# Shaping a minibinder for a Bacteroidota nuclear pore complex subunit

The binder covers a mostly helical surface on its target, a Bacteroidota protein annotated as a nuclear pore complex subunit. Methionine, tyrosine, leucine and isoleucine form a hydrophobic patch there, bordered by a loop and by acidic and basic side chains.

Target sequence: MVYPEKYIKEISKRTPWIILEPGKLFIMGRSIPENPGDFYRPLQAWITDYTQKYRGSTKIILGFEYINTASMKWIYTILREMSQVKEFARDATITWYYEEGDEDMKDLGLILKSLVVSTFTMIEVEEMDKGRYEMVLAARK

Starting binder, 67 residues: MSADEKFKILRPFFKILRKRKKKKGISEEKFSKLINELLDIFFDLVYDDDDDDEIIEKLMELIAKIQ

A model of the two together, with the target as the first chain:
Amino acid sequence: MVYPEKYIKEISKRTPWIILEPGKLFIMGRSIPENPGDFYRPLQAWITDYTQKYRGSTKIILGFEYINTASMKWIYTILREMSQVKEFARDATITWYYEEGDEDMKDLGLILKSLVVSTFTMIEVEEMDKGRYEMVLAARK
Amino acid sequence: MSADEKFKILRPFFKILRKRKKKKGISEEKFSKLINELLDIFFDLVYDDDDDDEIIEKLMELIAKIQ
Repeated sequence: MVYPEKYIKEISKRTPWIILEPGKLFIMGRSIPENPGDFYRPLQAWITDYTQKYRGSTKIILGFEYINTASMKWIYTILREMSQVKEFARDATITWYYEEGDEDMKDLGLILKSLVVSTFTMIEVEEMDKGRYEMVLAARK
Repeated sequence: MSADEKFKILRPFFKILRKRKKKKGISEEKFSKLINELLDIFFDLVYDDDDDDEIIEKLMELIAKIQ
């Protein structure tokens, strides 16, 4: 079986940092793309192919300083699709980072947690910024 | 209401469902299905400029069907 090569998008003011690789799916930042479909559809395609082919543990790391409703729909759709692949979901873990005092991101995380069978851990942090994302990404295992 | 503010429409309904799960002992599987239905209704309707009330009405219909 061949899984896709890494999928990487650098962080911007309007779009999150994307690092998708075997065993680790990382999405953190701001999500207010001008065209949500153009931004998220290739990411969905990568993940769909990955979940059908990859067997092993996968760490899924999510967090948003801000996310608009259109992006929320894409994240919901992607998580739902991953959860429907039972063999993948059994071995996946999800960590949701949110900033202290950000009740909207906390509530979104709790809502998404309710959709999945995978272990879903909520982590509150003092700030959601690039320095935090770099620390999270650099953490091994 | 702006699209971002429309997500806040979900908050009271999510809280109602969590309370009912606890009070009535709704299974994790059934609760997950209810949350999927909640989100499907919301995202199907969120881009109608004049239909905040329609979103609310449809979500209230979902809540009313819960045994």

All structures and outcomes here are computed, not measured, so real binding may differ. Each design makes swaps in the incumbent, the best binder so far. Residues belong to the binder unless marked as the target's.

## Design 1

Q: Loop residue D4 contacts target Y66, N68 and T69, while L39 in helix 2 meets target Y76, I111 and L115. How does D4G with L39I look for binding?

A: Poor; predicted binding deteriorates sharply. No reliable bound arrangement emerges, and neither swap can be blamed alone.

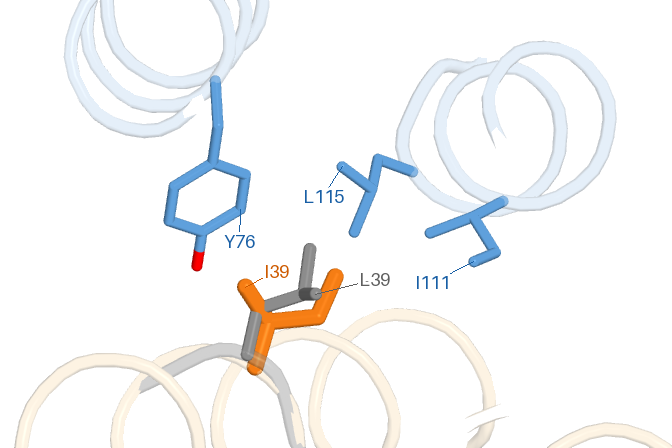
L39I beside target Y76, I111 and L115, with the old side chain gray, the new one orange and target residues blue. The close-ups each come from a single predicted structure, whose polar contacts are dashed; the text follows the consensus of the predictions, so the two can differ.

## Design 2

Q: F7 in helix 1 touches target M72, L108 and I111; F43 in helix 2 touches target T69, M72, K73 and Y76. Is F7I with F43Q a gain, a loss or neutral?

A: A large predicted loss. The binder's placement becomes uncertain, plausibly because both rings help cover the hydrophobic patch.

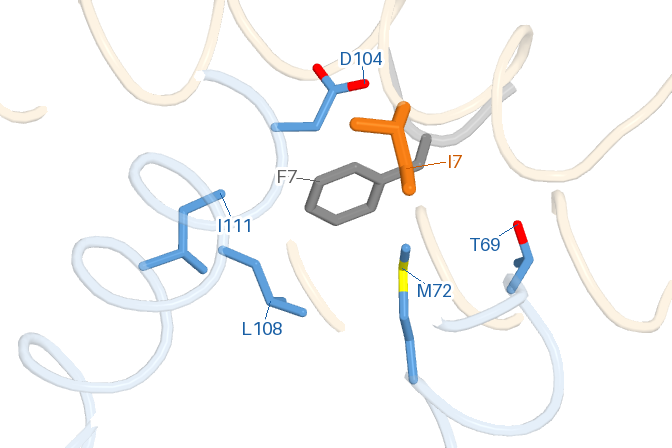
F7I, overlaid on the earlier pose, near target M72, L108 and I111.

## Design 3

Q: L39 sits on the hydrophobic patch, and Y47 in helix 2 hydrogen-bonds to the backbone of target A70. Are L39Y and Y47E likely to reinforce the interaction?

A: No, it is predicted to be badly undermined, with no dependable fit. Tyrosine may be too bulky at 39, though its effect is not isolated.

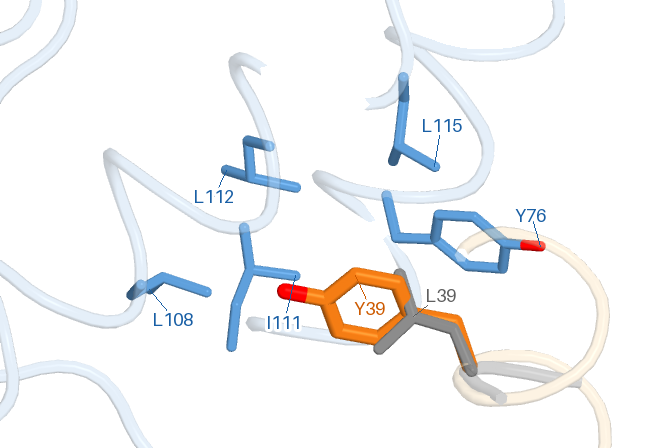
L39Y, overlaid on the earlier pose, near target Y76, I111 and L115.

## Design 4

Q: F7 and F43 both touch target M72. Should I expect F7Y with F43V to leave binding intact, or change it?

A: Expect a change, much for the worse. The complex is uncertain; burying a hydroxyl or losing a ring could each be costly.

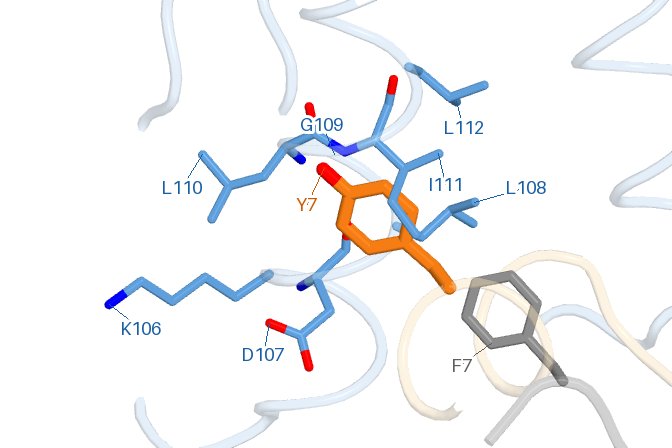
F7Y, overlaid on the earlier pose, near target D107, L108 and I111.

## Design 5

Q: K30 in helix 2 has no lasting target contact, and Y47 rests against target A70. Does K30F with Y47E improve binding?

A: Yes, greatly, in the prediction, and this becomes the incumbent. E47 forms a salt bridge with target K73, while F30 stays off the interface. S2 gains hydrogen bonds to target I67 and D102, and A3 trades target T69 for D104. Charge pairing plausibly helps, but neither swap is tested alone.

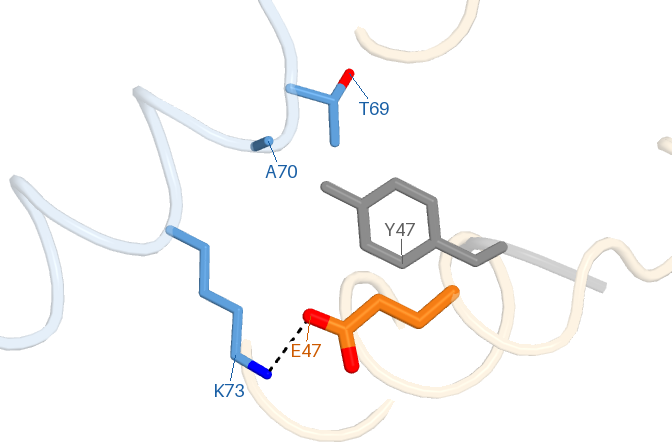
Y47E beside target T69, A70 and K73.

## Design 6

Q: F31 in helix 2 leans on target S114. How does F31L look for binding?

A: Poor; modelled binding deteriorates steeply. Leucine loses that contact, and the salt bridge from K15 to target D107 disappears. The ring's reach may steady this edge of the interface.

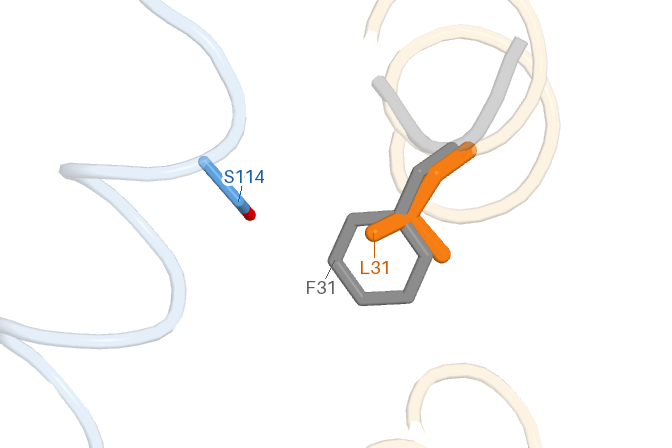
F31L beside target S114.

## Design 7

Q: N36 in helix 2 hydrogen-bonds to target Y76 and touches target L115; L39 contacts both. Is N36D with L39I a gain, a loss or neutral?

A: A heavy predicted loss, without a trustworthy complex. L39I also appears in design 1, making it a suspect, although the new charge at 36 could contribute.

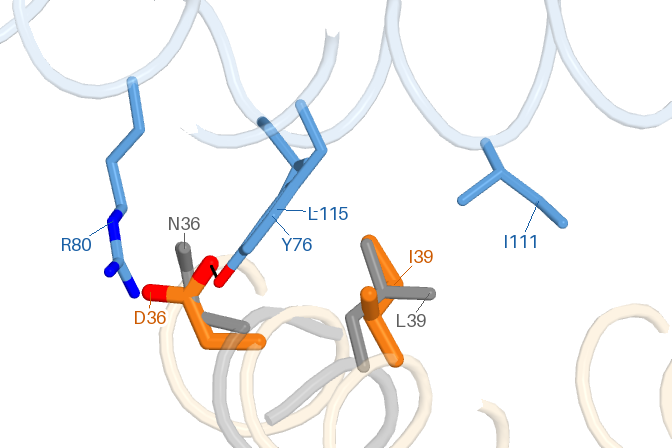
N36D and L39I near target Y76, R80, I111 and L115.

## Design 8

Q: D4 hydrogen-bonds to target T69, and K8 in helix 1 pairs with target D104. Are D4K and K8M likely to reinforce the interaction?

A: No, the model suggests it is undermined. K4 turns to target D104, M8 cannot keep the salt bridge, and S2 loses its hydrogen bonds. The polar network near the binder's N-terminus seems to unravel.

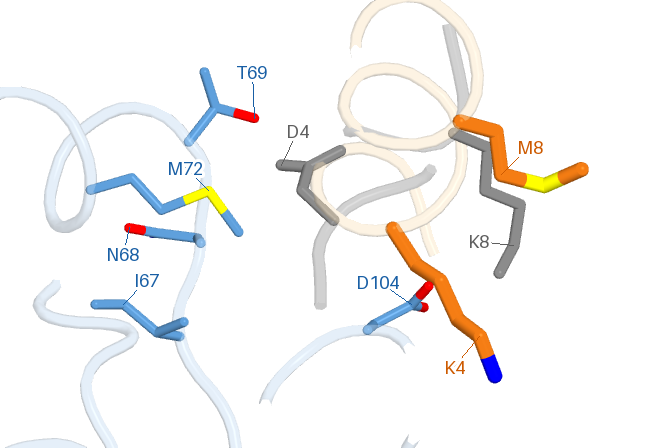
D4K and K8M near target N68, T69 and D104.

## Design 9

Q: D4 bonds to both the backbone and side chain of target T69. Should I expect D4E to leave binding intact?

A: Expect a change for the worse. E4 bonds to target Y66 instead, A3 shifts to target T69, and S2 loses its hydrogen bonds. The charge is unchanged, so the extra length is the likely problem.

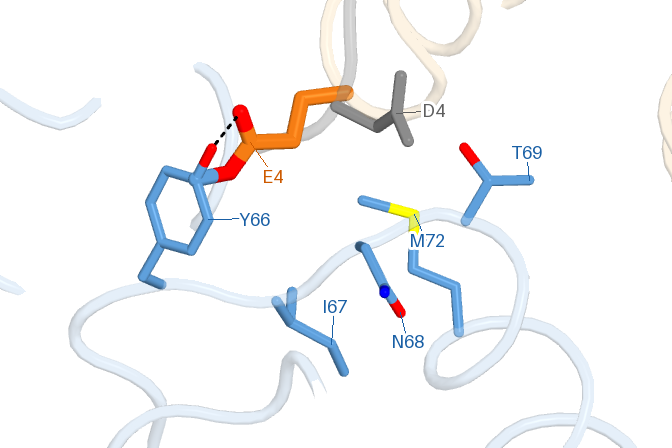
D4E near target Y66, N68 and T69.

## Design 10

Q: L39 spans target Y76, I111 and L115. Does L39V improve binding?

A: No, it makes predicted binding worse. Valine reaches only target Y76, and N36 loses its hydrogen bonds to that tyrosine. The shorter side chain apparently cannot bridge the patch.

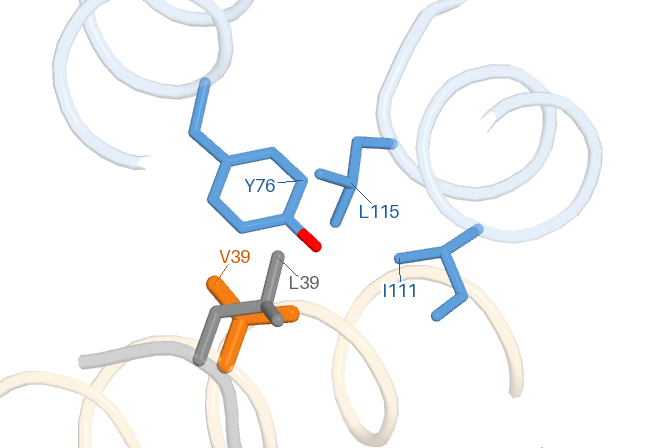
L39V beside target Y76, I111 and L115.

## Design 11

Q: D44 in helix 2 only grazes target K73. How does D44S look for binding?

A: Unremarkable, with predicted binding about unchanged. Serine makes no lasting contact, and there was probably little to lose. The incumbent keeps D44.

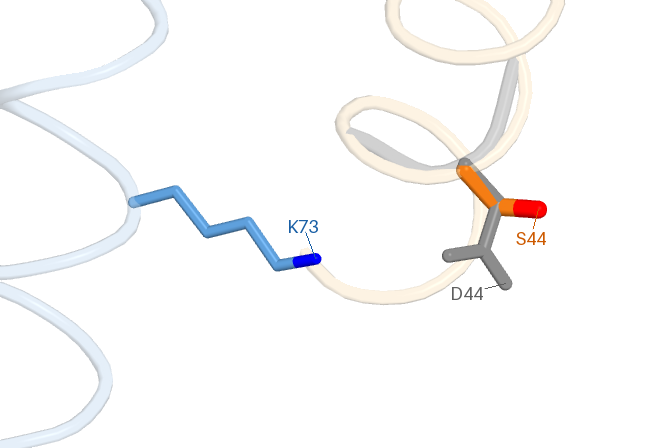
D44S beside target K73.

## Design 12

Q: K15 in helix 1 forms a salt bridge with target D107. Is K15F a gain, a loss or neutral?

A: A predicted gain, and it is carried forward. The ring lies against target D107 and L110. Covering the leucine may be worth more than a salt bridge that competes with water.

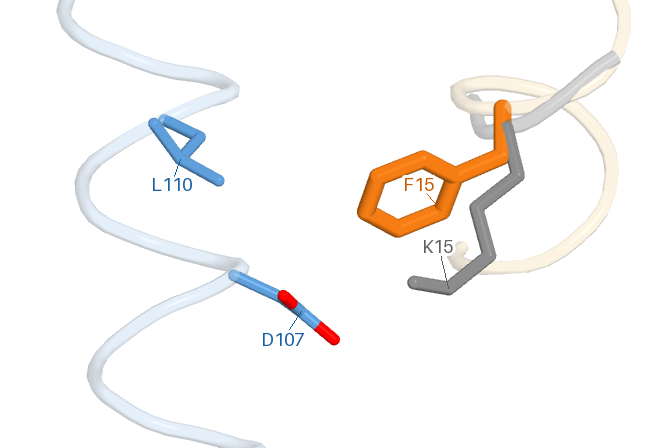
K15F beside target D107 and L110.

## Design 13

Q: F7 nestles among target M72, D104, D107, L108 and I111. Is F7M likely to reinforce the interaction?

A: No, it is severely undermined in the model. Methionine retains only target D107 and L108. Hydrophobicity alone seems insufficient without the broad, rigid ring.

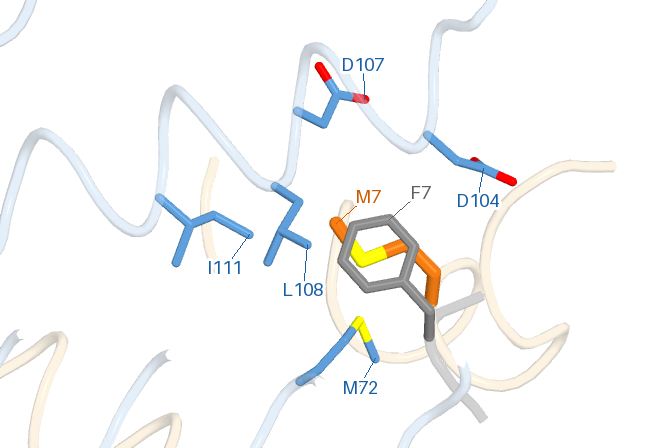
F7M among target M72, D104, D107, L108 and I111.

## Design 14

Q: R11 in helix 1 pairs with target D104 and D107, while loop residue D50 has no stable target partner. Should I expect R11K with D50E to change binding?

A: Expect a change for the better; both swaps join the incumbent. K11 keeps the salt bridges, E50 remains unengaged, and N36 and L39 lose touch with target L115. These contacts do not explain the gain.

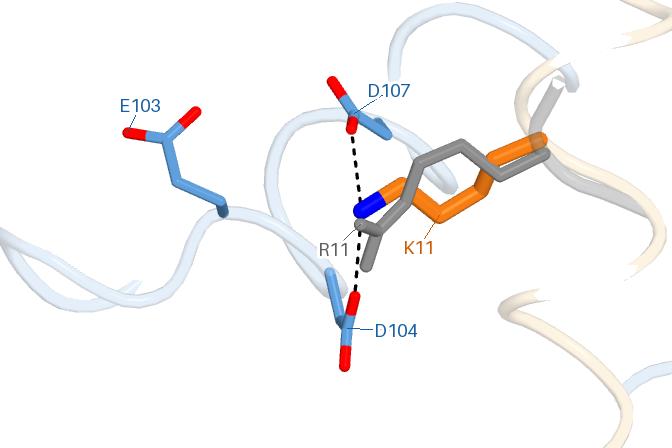
R11K beside target E103, D104 and D107.

## Design 15

Q: Loop residue A3 touches target D104, and F14 in helix 1 covers target L110 and I111. Does A3F with F14W improve binding?

A: No, computed binding worsens. F3 adds target I67, M72 and M105, and W14 adds target D107, but F15 loses its contacts. Tryptophan may crowd out its neighbour.

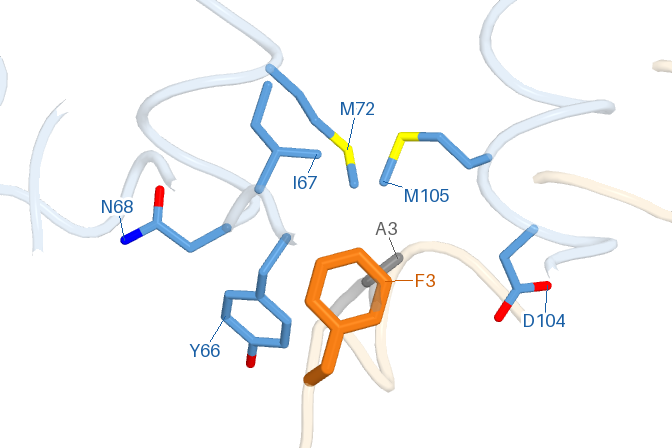
A3F near target I67, M72, D104 and M105, with the old binder overlaid on the new pose.

## Design 16

Q: F7 contacts target M72, D104, L108 and I111, and F15 contacts target D107 and L110. How does F7Y with F15L look for binding?

A: Poor; predicted binding deteriorates. Y7 moves toward target I67, N68 and T69, L15 disengages, and K11 loses its salt bridge to target D104. The hydroxyl may draw the ring toward polar partners, though either swap could be responsible for the decline.

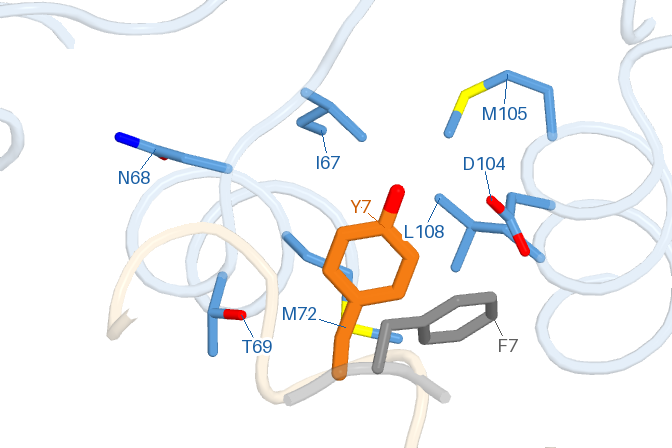
F7Y near target I67, N68, T69, M72 and M105.

## Design 17

Q: F7 and L39 both touch target I111 in the hydrophobic patch. Is F7D with L39F a gain, a loss or neutral?

A: A large computed loss, with no convincing docked arrangement. Burying a charge near the target's aspartates is probably unfavorable, and F39 may add crowding.

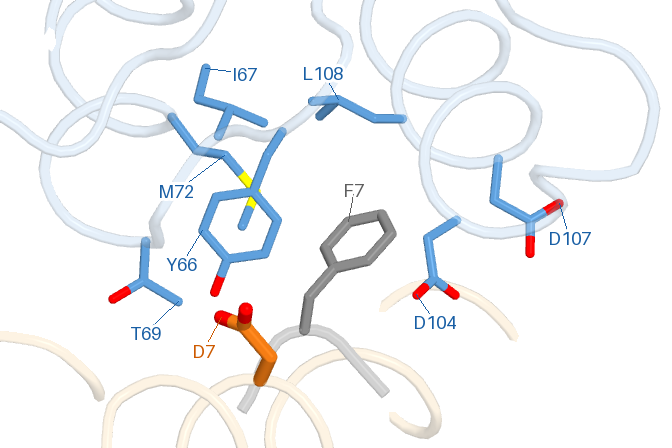
F7D near target M72, D104, D107 and L108.

## Design 18

Q: F14 covers target L110 and I111, and V46 in helix 2 touches target T69. Are F14W and V46I likely to reinforce the interaction?

A: No, it is predicted to weaken. W14 extends to target S114 and I46 keeps its partner, but F15 loses target L110. As in design 15, tryptophan may compete with F15, though it is never tested alone.

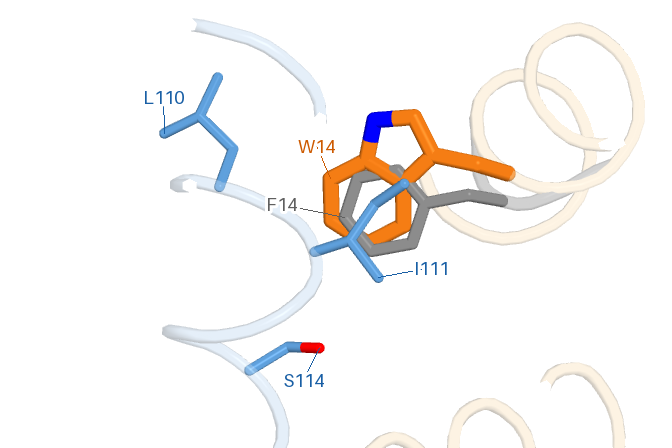
F14W beside target L110, I111 and S114.

## Design 19

Q: S32 in helix 2 just brushes target S114 and L115. Should I expect S32A to leave binding intact, or change it?

A: Expect it to stay about intact. Alanine makes similarly faint contact, suggesting the hydroxyl matters little. The incumbent keeps S32.

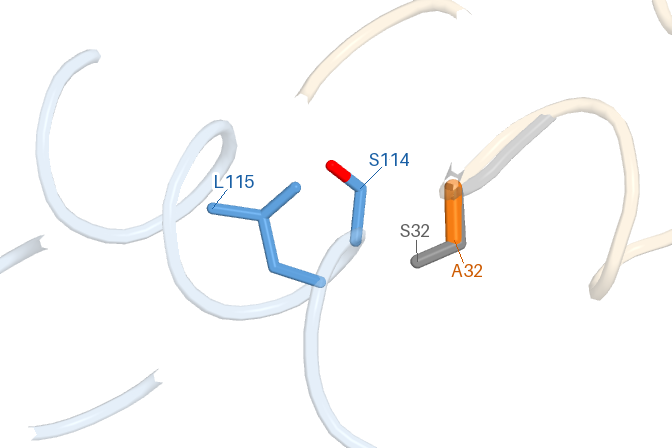
S32A beside target S114 and L115.

## What this target wants

The best binder is design 14, which carries R11K, K15F, K30F, Y47E and D50E. It is predicted to bind far better than the start, with a confidently modelled interface.

Final sequence: MSADEKFKILKPFFFILRKRKKKKGISEEFFSKLINELLDIFFDLVEDDEDDDEIIEKLMELIAKIQ

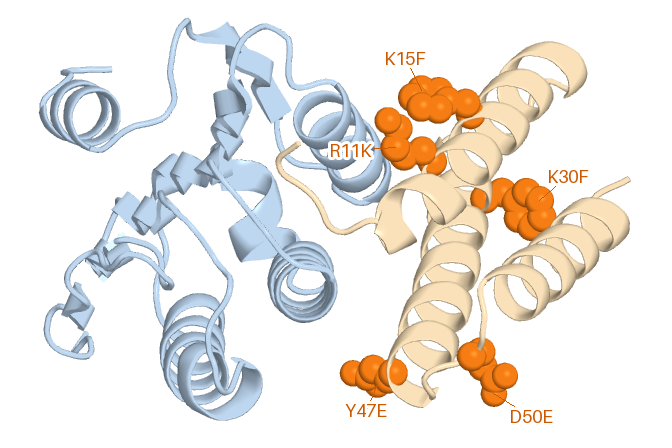
The final complex, with the target pale blue, the binder pale orange and side chains that differ from the start as orange spheres.

The predictions favor closely fitted hydrophobic side chains: phenylalanine at 7 against target M72, L108 and I111, leucine at 39 against target Y76 and I111, and phenylalanines at 15 and 31 over target L110 and S114, respectively. Single swaps support each choice. F14 and F43 also cover the patch, though their evidence comes from paired swaps.

Around this core, the models favor matched polar partners: a short aspartate at 4 for target T69, lysines at 8 and 11 for the target's acidic D104 and D107 region, and glutamate at 47 for target K73. S2 bonds to target I67 and D102, N36 and D40 to target Y76, and D40 also pairs with target R80. Positions 32 and 44 tolerate the small replacements tried.

The predictions discourage smaller or more polar residues at 7, reshaping 39, lengthening 4 and, less certainly, tryptophan at 14. Added contacts need not help when they displace a well-placed neighbour.